The target was a DUF5615 domain-containing protein from Candidatus Lokiarchaeota archaeon.

Target sequence: MDFKLIADENIPNSVIKQLRGKGYKIVSIREMKRGIDDEEIIKLSNKKQKAIITMDKDFGYLTYYQKMNPYGIILLRINPQSPDIIYSTIMHVLNLIKSQNIDLKNRFIVTDGKTLRIRKY

Starting binder sequence: NIDDLEGYDPRENPIITVEGIELEVLDPEPLATFELDGYETRIREFANVEDPSERWLIPQDIPLP

The two are predicted to dock like this:
Amino acid sequence: MDFKLIADENIPNSVIKQLRGKGYKIVSIREMKRGIDDEEIIKLSNKKQKAIITMDKDFGYLTYYQKMNPYGIILLRINPQSPDIIYSTIMHVLNLIKSQNIDLKNRFIVTDGKTLRIRKY
Amino acid sequence: NIDDLEGYDPRENPIITVEGIELEVLDPEPLATFELDGYETRIREFANVEDPSERWLIPQDIPLP
Repeated sequence: MDFKLIADENIPNSVIKQLRGKGYKIVSIREMKRGIDDEEIIKLSNKKQKAIITMDKDFGYLTYYQKMNPYGIILLRINPQSPDIIYSTIMHVLNLIKSQNIDLKNRFIVTDGKTLRIRKY
Repeated sequence: NIDDLEGYDPRENPIITVEGIELEVLDPEPLATFELDGYETRIREFANVEDPSERWLIPQDIPLP
């Protein structure tokens, strides 16, 4: 089961490499040659049908409350934000979503690494 | 407080409070149960009492003998 994902620029390259090593198809905003703004990320999400993963709480909450409606969005609220913890948090969330057959489309998911709070939009 | 599911029994406490939010368990049976790293983990689903469309998935970790 492969999730289609876009990793925001705050997701470290080492985490991206580990996730790709597990077979996940991830677009990394950090790897793009030019900066893209929040509106462009939202458009890319819908165009590619990929859920956004971000640790930027302002981006996550503003996207949801301003109804920018990406394909889907997962906000990681973790501390500390070391690469190992980021990776393990993402793996835990994706495994739980897969095992519980949760649709990422039109979902705003917030997690601290243990608990998932899920809202539809 | 996520760690407060230690010893949790949904039949005795169908409503809990996490971060000031009242959550009602949707099913006394867990959604999933698995073993990992010396624990039996039960995934439980709750709905926000004041907004039932908001769902929370919370693990209950039980140490294995």

All structures and binding effects described here were predicted by computation, and none was measured experimentally.

In the first round, the binder changes Leu31→His/Ile58→Tyr were expected to reduce affinity. Leu31 had rested against target Gln100 and Ile58 against target Thr115, but the variant could not be placed reliably. Either larger ring may have fitted poorly, and the starting design remained the template.

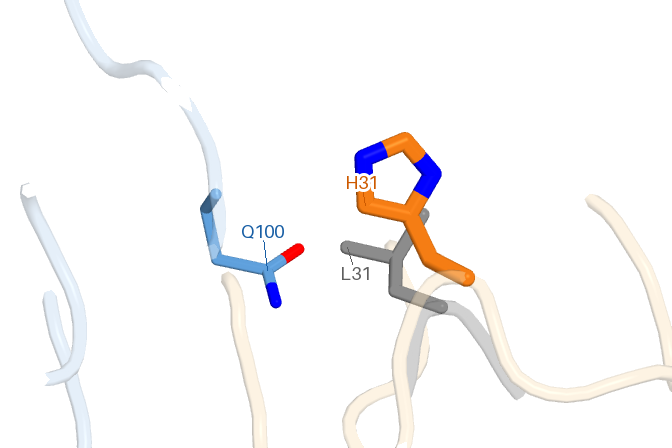
Leu31→His beside target Gln100, with the old side chain gray, the new one orange and target residues blue. Dashes in these pictures mark polar contacts in a single prediction; the discussion ignores those that don't recur across predictions.

Leu57→Arg/Ile58→Asp also lowered the predicted affinity and was discarded. Leu57 had joined the binder's last strand to the backbone of target Leu116, with its side chain against target Leu96, Leu116 and Ile118. No dependable complex emerged, possibly because a charged group was poorly suited to this hydrophobic patch.

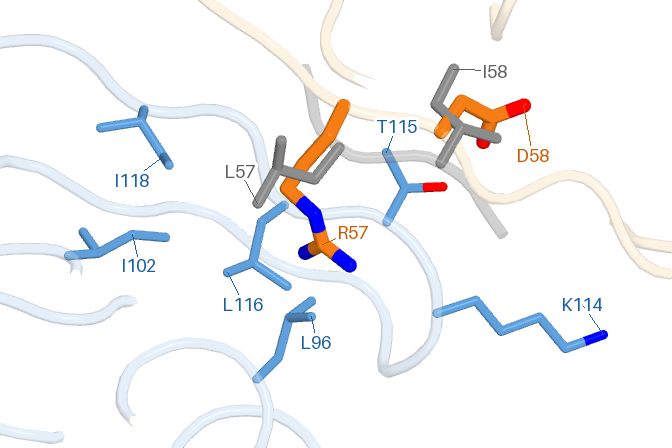
Leu57→Arg/Ile58→Asp laid onto the earlier pose, near target Leu96, Thr115, Leu116 and Ile118.

Ile2→Leu left the expected affinity essentially unchanged. Both isomers touched target Thr115 from a loop near the binder's N terminus, suggesting little preference between their shapes. The template kept Ile2.

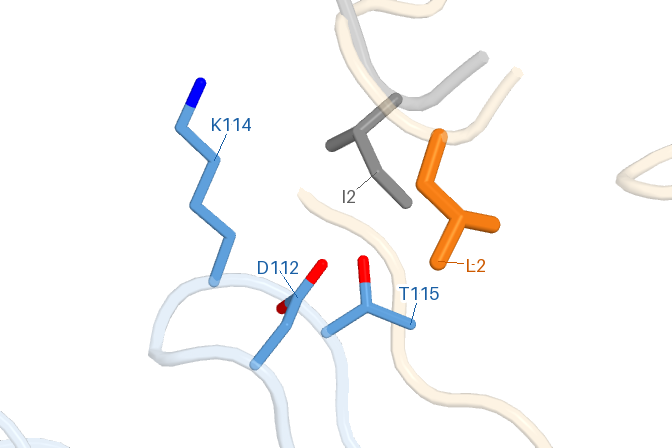
Ile2→Leu with target Asp112, Lys114 and Thr115.

Asp4→Asn/Leu57→Tyr was expected to enhance affinity and became the template. Loop residue 4 had no lasting target contact in either form. Tyr57 preserved the backbone hydrogen bonding to target Leu116 and the contacts with Leu96, Leu116 and Ile118. Its ring may have covered that patch more fully, although the two changes were not separated.

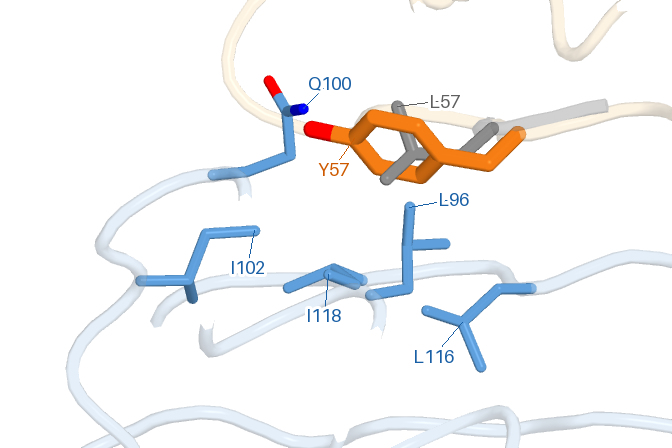
Leu57→Tyr among target Leu96, Gln100, Ile102, Leu116 and Ile118.

With Ile21→Thr/Glu54→Asp, predicted affinity fell sharply, and the template stood. Ile21 had only grazed target Arg117, whereas Glu54, in a loop, had lain against Arg117 and formed a salt bridge with target Arg119. The variant's position was uncertain. Aspartate retained the charge but may have been too short to reach the arginines.

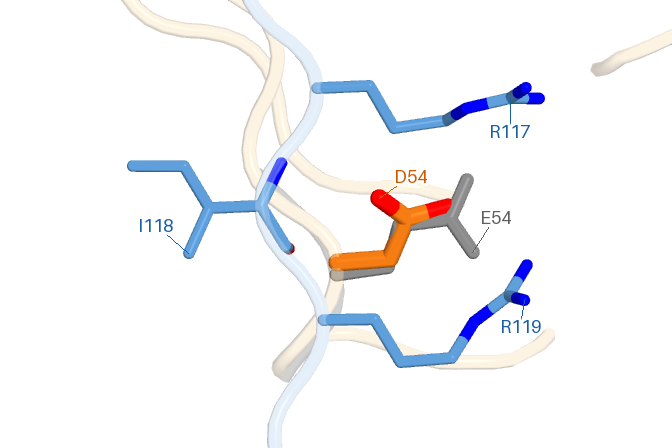
Glu54→Asp laid onto the earlier pose, beside target Arg117, Ile118 and Arg119.

Phe34→Tyr was expected to enhance affinity and was carried forward. On the binder's third strand, Phe34 had made no persistent contact, while Tyr34 lightly touched His92 in a target helix. The added hydroxyl plausibly offered the histidine a polar partner, though so faint a contact explained the gain only in part.

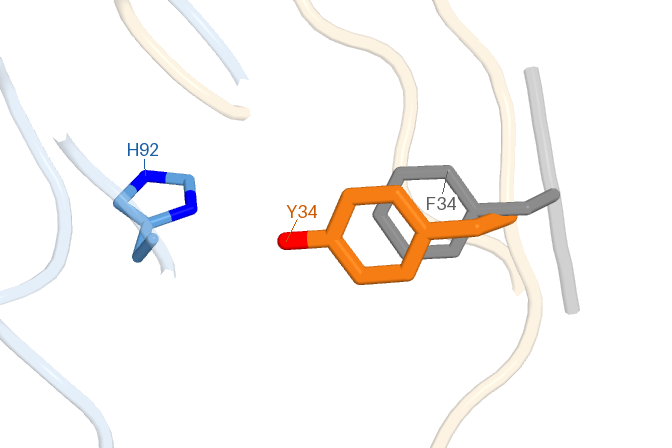
Phe34→Tyr next to target His92.

A large reduction in affinity was expected for Glu54→Asp/Arg55→Lys, which was not kept. In the template, Glu54 formed salt bridges with target Arg117 and Arg119, and Arg55 bonded backbone to backbone with target Ile118. The variant had no trustworthy binding position. Lysine could in principle make the same backbone bond, so suspicion again fell on the shorter acid.

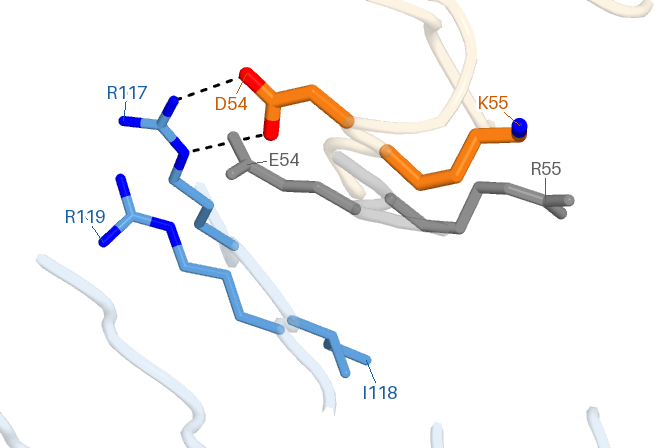
Glu54→Asp/Arg55→Lys with target Arg117, Ile118 and Arg119.

Glu54→Lys alone was expected to reduce affinity greatly, and the template kept its glutamate. The change put a positive charge where an acid had paired with target Arg117 and Arg119, and no reliable complex was obtained. Lost attraction and new repulsion were the likely causes.

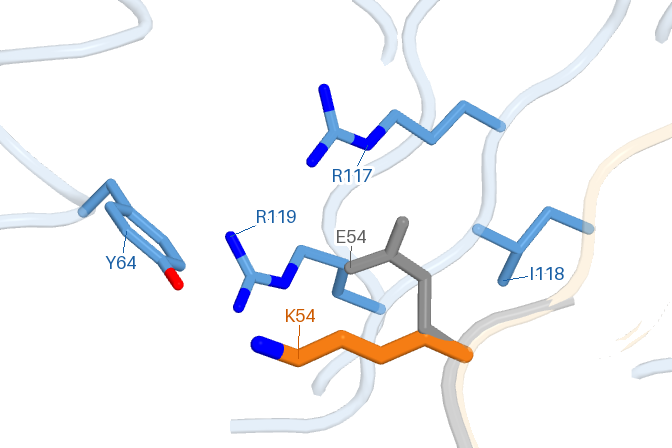
Glu54→Lys laid onto the earlier pose, near target Tyr64, Arg117, Ile118 and Arg119.

Leu31→Phe/Ser53→Glu reduced the predicted affinity and was set aside. Phe31 still met target Gln100, and Glu53 brushed target Arg119 and Lys120 as well as Ile118, which Ser53 had skimmed. However, binder Glu54 lost its salt bridge to Arg119, and Tyr57 lost contact with target Ile102. Either new side chain could have disturbed these interactions.

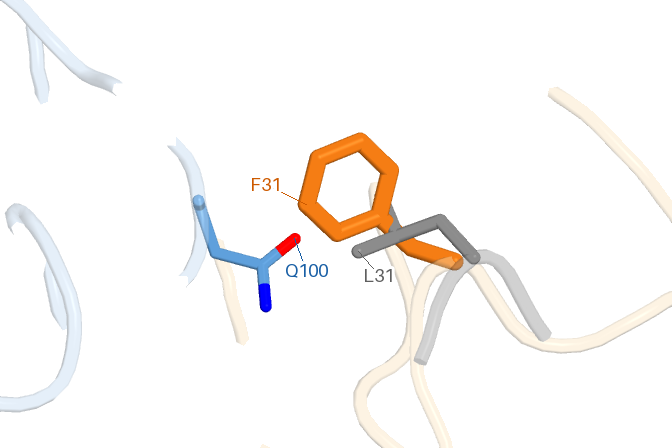
Leu31→Phe beside target Gln100, with the old binder laid onto the new pose.

Pro59→Phe was expected to enhance affinity greatly and gave the next template. Pro59, in the last strand, had contacted only target Lys114. Phe59 also reached target His92, Leu96 and Leu116 and hydrogen-bonded to the Lys114 backbone. The ring probably filled space between the target's helix and strand, while removing proline supplied a backbone NH for strand pairing.

The binder also shifted. Its Val18 met target Thr115, and Tyr34 settled against His92 with a hydrogen bond. These gains apparently outweighed the loss of Glu54's contact with Arg117, its salt bridge to Arg119 and the backbone bond between binder Arg55 and target Ile118.

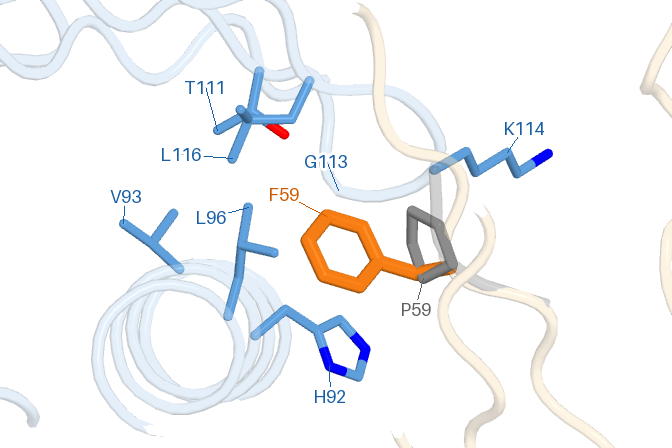
Pro59→Phe among target His92, Leu96, Lys114 and Leu116, with the old binder laid onto the new pose.

Tyr39→Lys/Asp61→Lys raised the expected affinity, and both changes were retained. Residue 39 made no stable target contact before or after. Asp61 had only grazed target His92, but the longer Lys61 lay against it and hydrogen-bonded to the backbone of target Gly113. Binder Leu36 also gained contact with His92, and Asp37 a hydrogen bond to target Ser88. The contacts pointed to Lys61, although it was not tested alone.

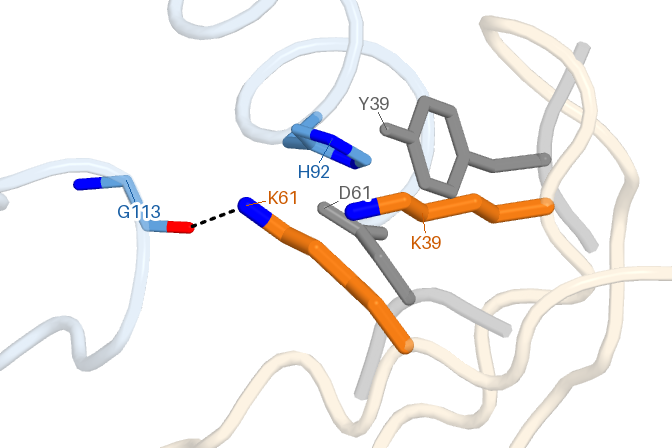
Asp61→Lys/Tyr39→Lys with target His92 and Gly113.

Thr41→Val had no appreciable effect on predicted affinity and was not adopted. These similarly shaped residues both touched target His92 from the fourth strand, implying that the hydroxyl contributed little.

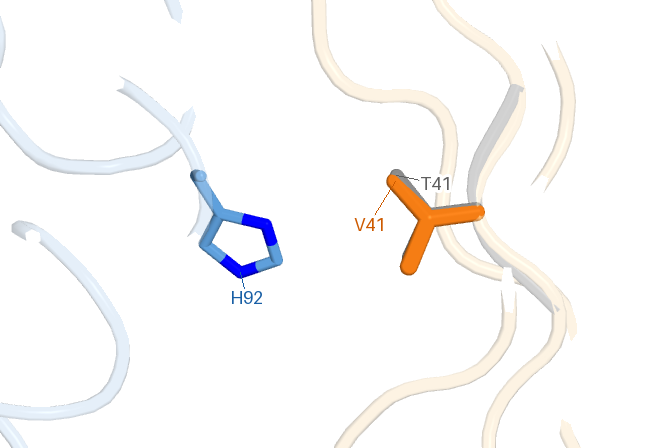
Thr41→Val against target His92.

Leu31→Phe/Leu36→Gln was expected to reduce affinity substantially, leaving the template in place. Phe31 added contact with target Leu96 and a backbone hydrogen bond to Gln100. Leu36 had covered target Ser88, Met91 and His92, and Gln36 stayed there, forming hydrogen bonds with Ser88, His92 and Asn95. These bonds may not have repaid the cost of burying a polar amide. Binder Glu19 also lost its salt bridge to target Arg77 and approached the like-charged Asp112.

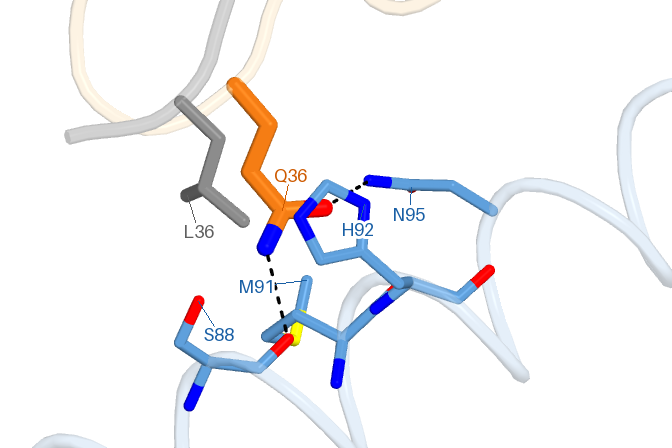
Leu36→Gln with target Ser88, Met91, His92 and Asn95.

For Leu31→Val/Ile58→Leu, affinity was expected to increase, and the pair entered the template. Val31 kept the contact with target Gln100 and added a backbone hydrogen bond to it, perhaps because a smaller side chain allowed a closer approach. Residue 58 remained marginal to target Lys114 and Thr115. Elsewhere, binder Leu5 met Lys114, and Glu54 regained a salt bridge to Arg117.

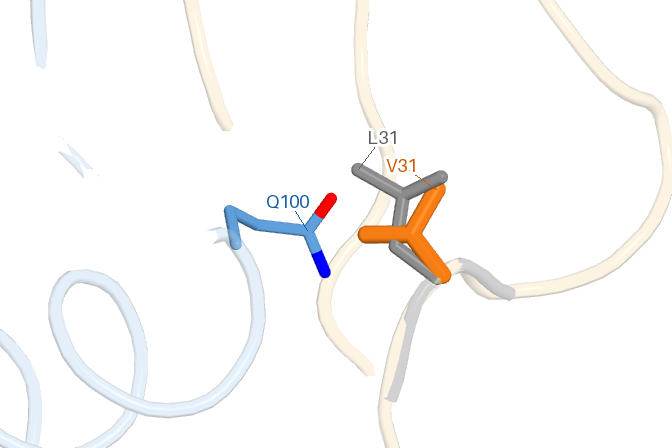
Leu31→Val beside target Gln100.

Tyr34→Phe/Tyr57→Leu, which undid two earlier changes, caused a steep drop in predicted affinity and was rejected. It removed the hydroxyl from Tyr34, which had hydrogen-bonded to target His92 and touched Asn95, and the ring that had covered target Leu96, Leu116 and Ile118. The variant could not be positioned with confidence, and either loss may have contributed.

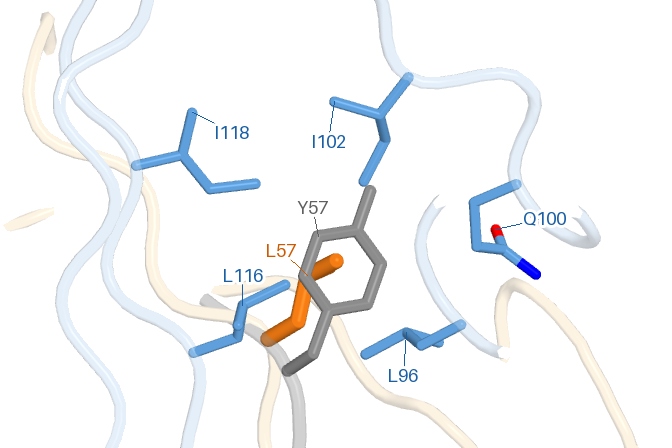
Tyr57→Leu near target Leu96, Gln100, Ile102, Leu116 and Ile118.

Tyr57→Phe/Leu58→Val was expected to leave affinity about the same, so the template was unchanged. Phe57 maintained the tyrosine's interactions and also touched target Gln100, suggesting that the ring mattered more than the hydroxyl. Val58 stayed peripheral. Binder Glu54 switched its salt bridge from Arg117 to Arg119, and Leu5 left target Lys114.

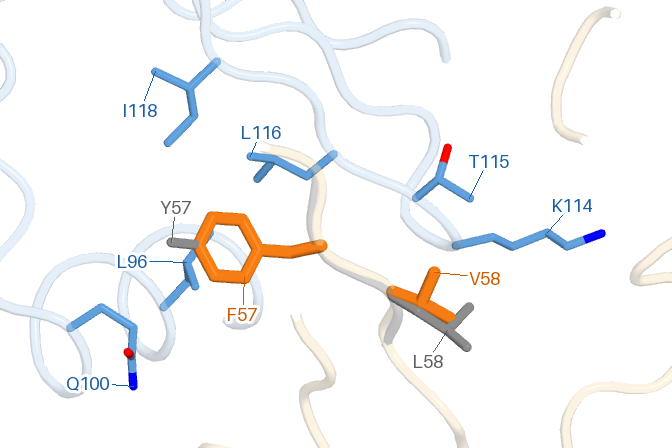
Tyr57→Phe/Leu58→Val with target Leu96, Gln100, Lys114, Thr115, Leu116 and Ile118.

Ala32→Leu/Phe59→Leu markedly reduced the expected affinity and was dropped. Leu59 kept the backbone bond to target Lys114 and contact with His92 but no longer reached Leu96 or Leu116, probably leaving the site underfilled. Leu32 pressed against target Asn95 and Ser99, where alanine had only skimmed Ser99 and Gln100. Its bulk may also have mattered, since binder Val31 lost its hydrogen bond to Gln100.

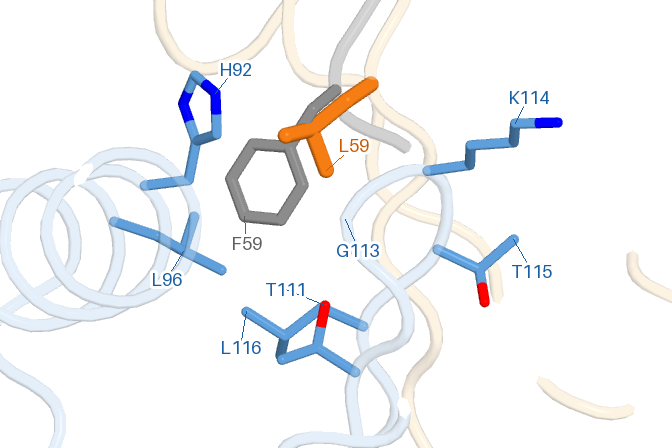
Phe59→Leu among target His92, Leu96, Lys114 and Leu116.

Val31→Ile/Phe59→Ala was likewise expected to reduce affinity greatly and was not retained. No dependable complex was found. A methyl group could hardly replace the ring spanning target His92, Leu96, Lys114 and Leu116, though the larger Ile31 might also have disrupted the contact with Gln100.

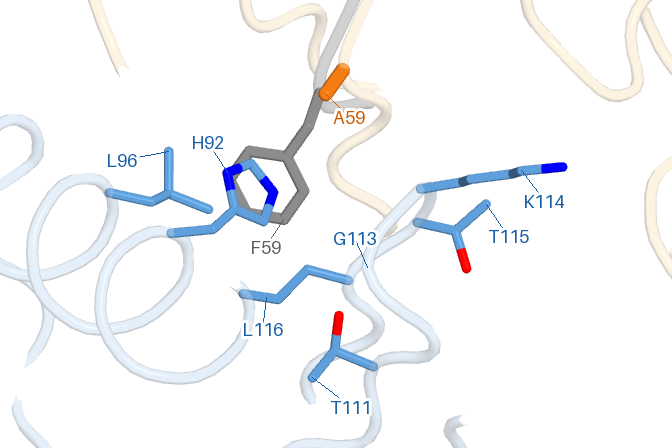
Phe59→Ala near target His92, Leu96, Lys114 and Leu116.

Ile43→Leu/Leu58→Ile made little difference to predicted affinity and was not carried forward. Leu43 preserved the fourth strand's contact with target Leu96 and added Gln100, while residue 58 still only brushed Lys114 and Thr115. Binder Glu19 moved near target Asp112, possibly offsetting any benefit.

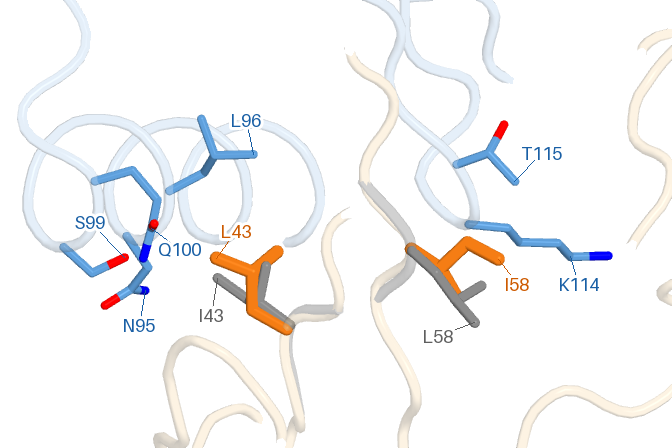
Ile43→Leu/Leu58→Ile with target Asn95, Leu96, Ser99, Gln100, Lys114 and Thr115.

The best design was therefore the template established by Leu31→Val/Ile58→Leu, which also carried Asp4→Asn/Phe34→Tyr/Tyr39→Lys/Leu57→Tyr/Pro59→Phe/Asp61→Lys. Its interface was modelled with confidence, and its expected affinity was far above that of the starting design.

Final binder sequence: NIDNLEGYDPRENPIITVEGIELEVLDPEPVATYELDGKETRIREFANVEDPSERWYLFQKIPLP

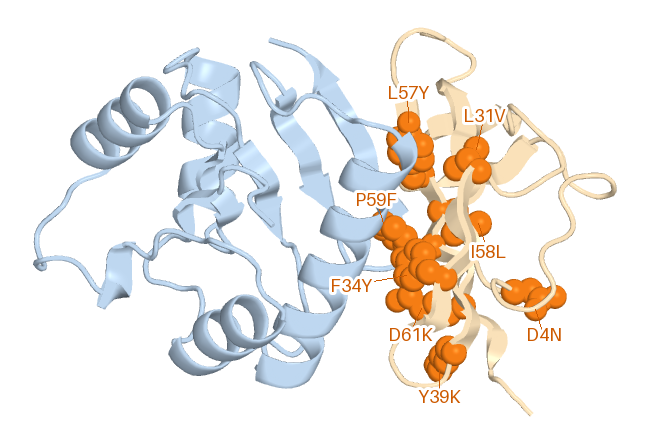
The final complex, with the target pale blue, the binder pale orange and side chains that differ from the start as orange spheres.

Overall, the predictions favored a binder strand that paired through residues 55, 57 and 59 with the backbone of target Ile118, Leu116 and Lys114. Aromatic side chains were preferred along it: phenylalanine at 59 between target His92, Leu96 and Leu116, and tyrosine or phenylalanine at 57 over Leu96, Leu116 and Ile118. Around target His92, they favored tyrosine at 34 and, on evidence from paired changes, leucine at 36 and lysine at 61. Valine suited position 31 beside target Gln100, and glutamate suited position 54 beside Arg117 and Arg119. Binder positions 2, 41, 43 and 58 tolerated conservative changes.

The clearest features to avoid were proline at 59 and a positive charge at 54. Paired changes also argued against leucine or alanine at 59, aspartate at 54, charges at 57 and 58, glutamine at 36 and rings at 31. Additional hydrogen bonds did not guarantee higher predicted affinity when they came at the expense of hydrophobic contact.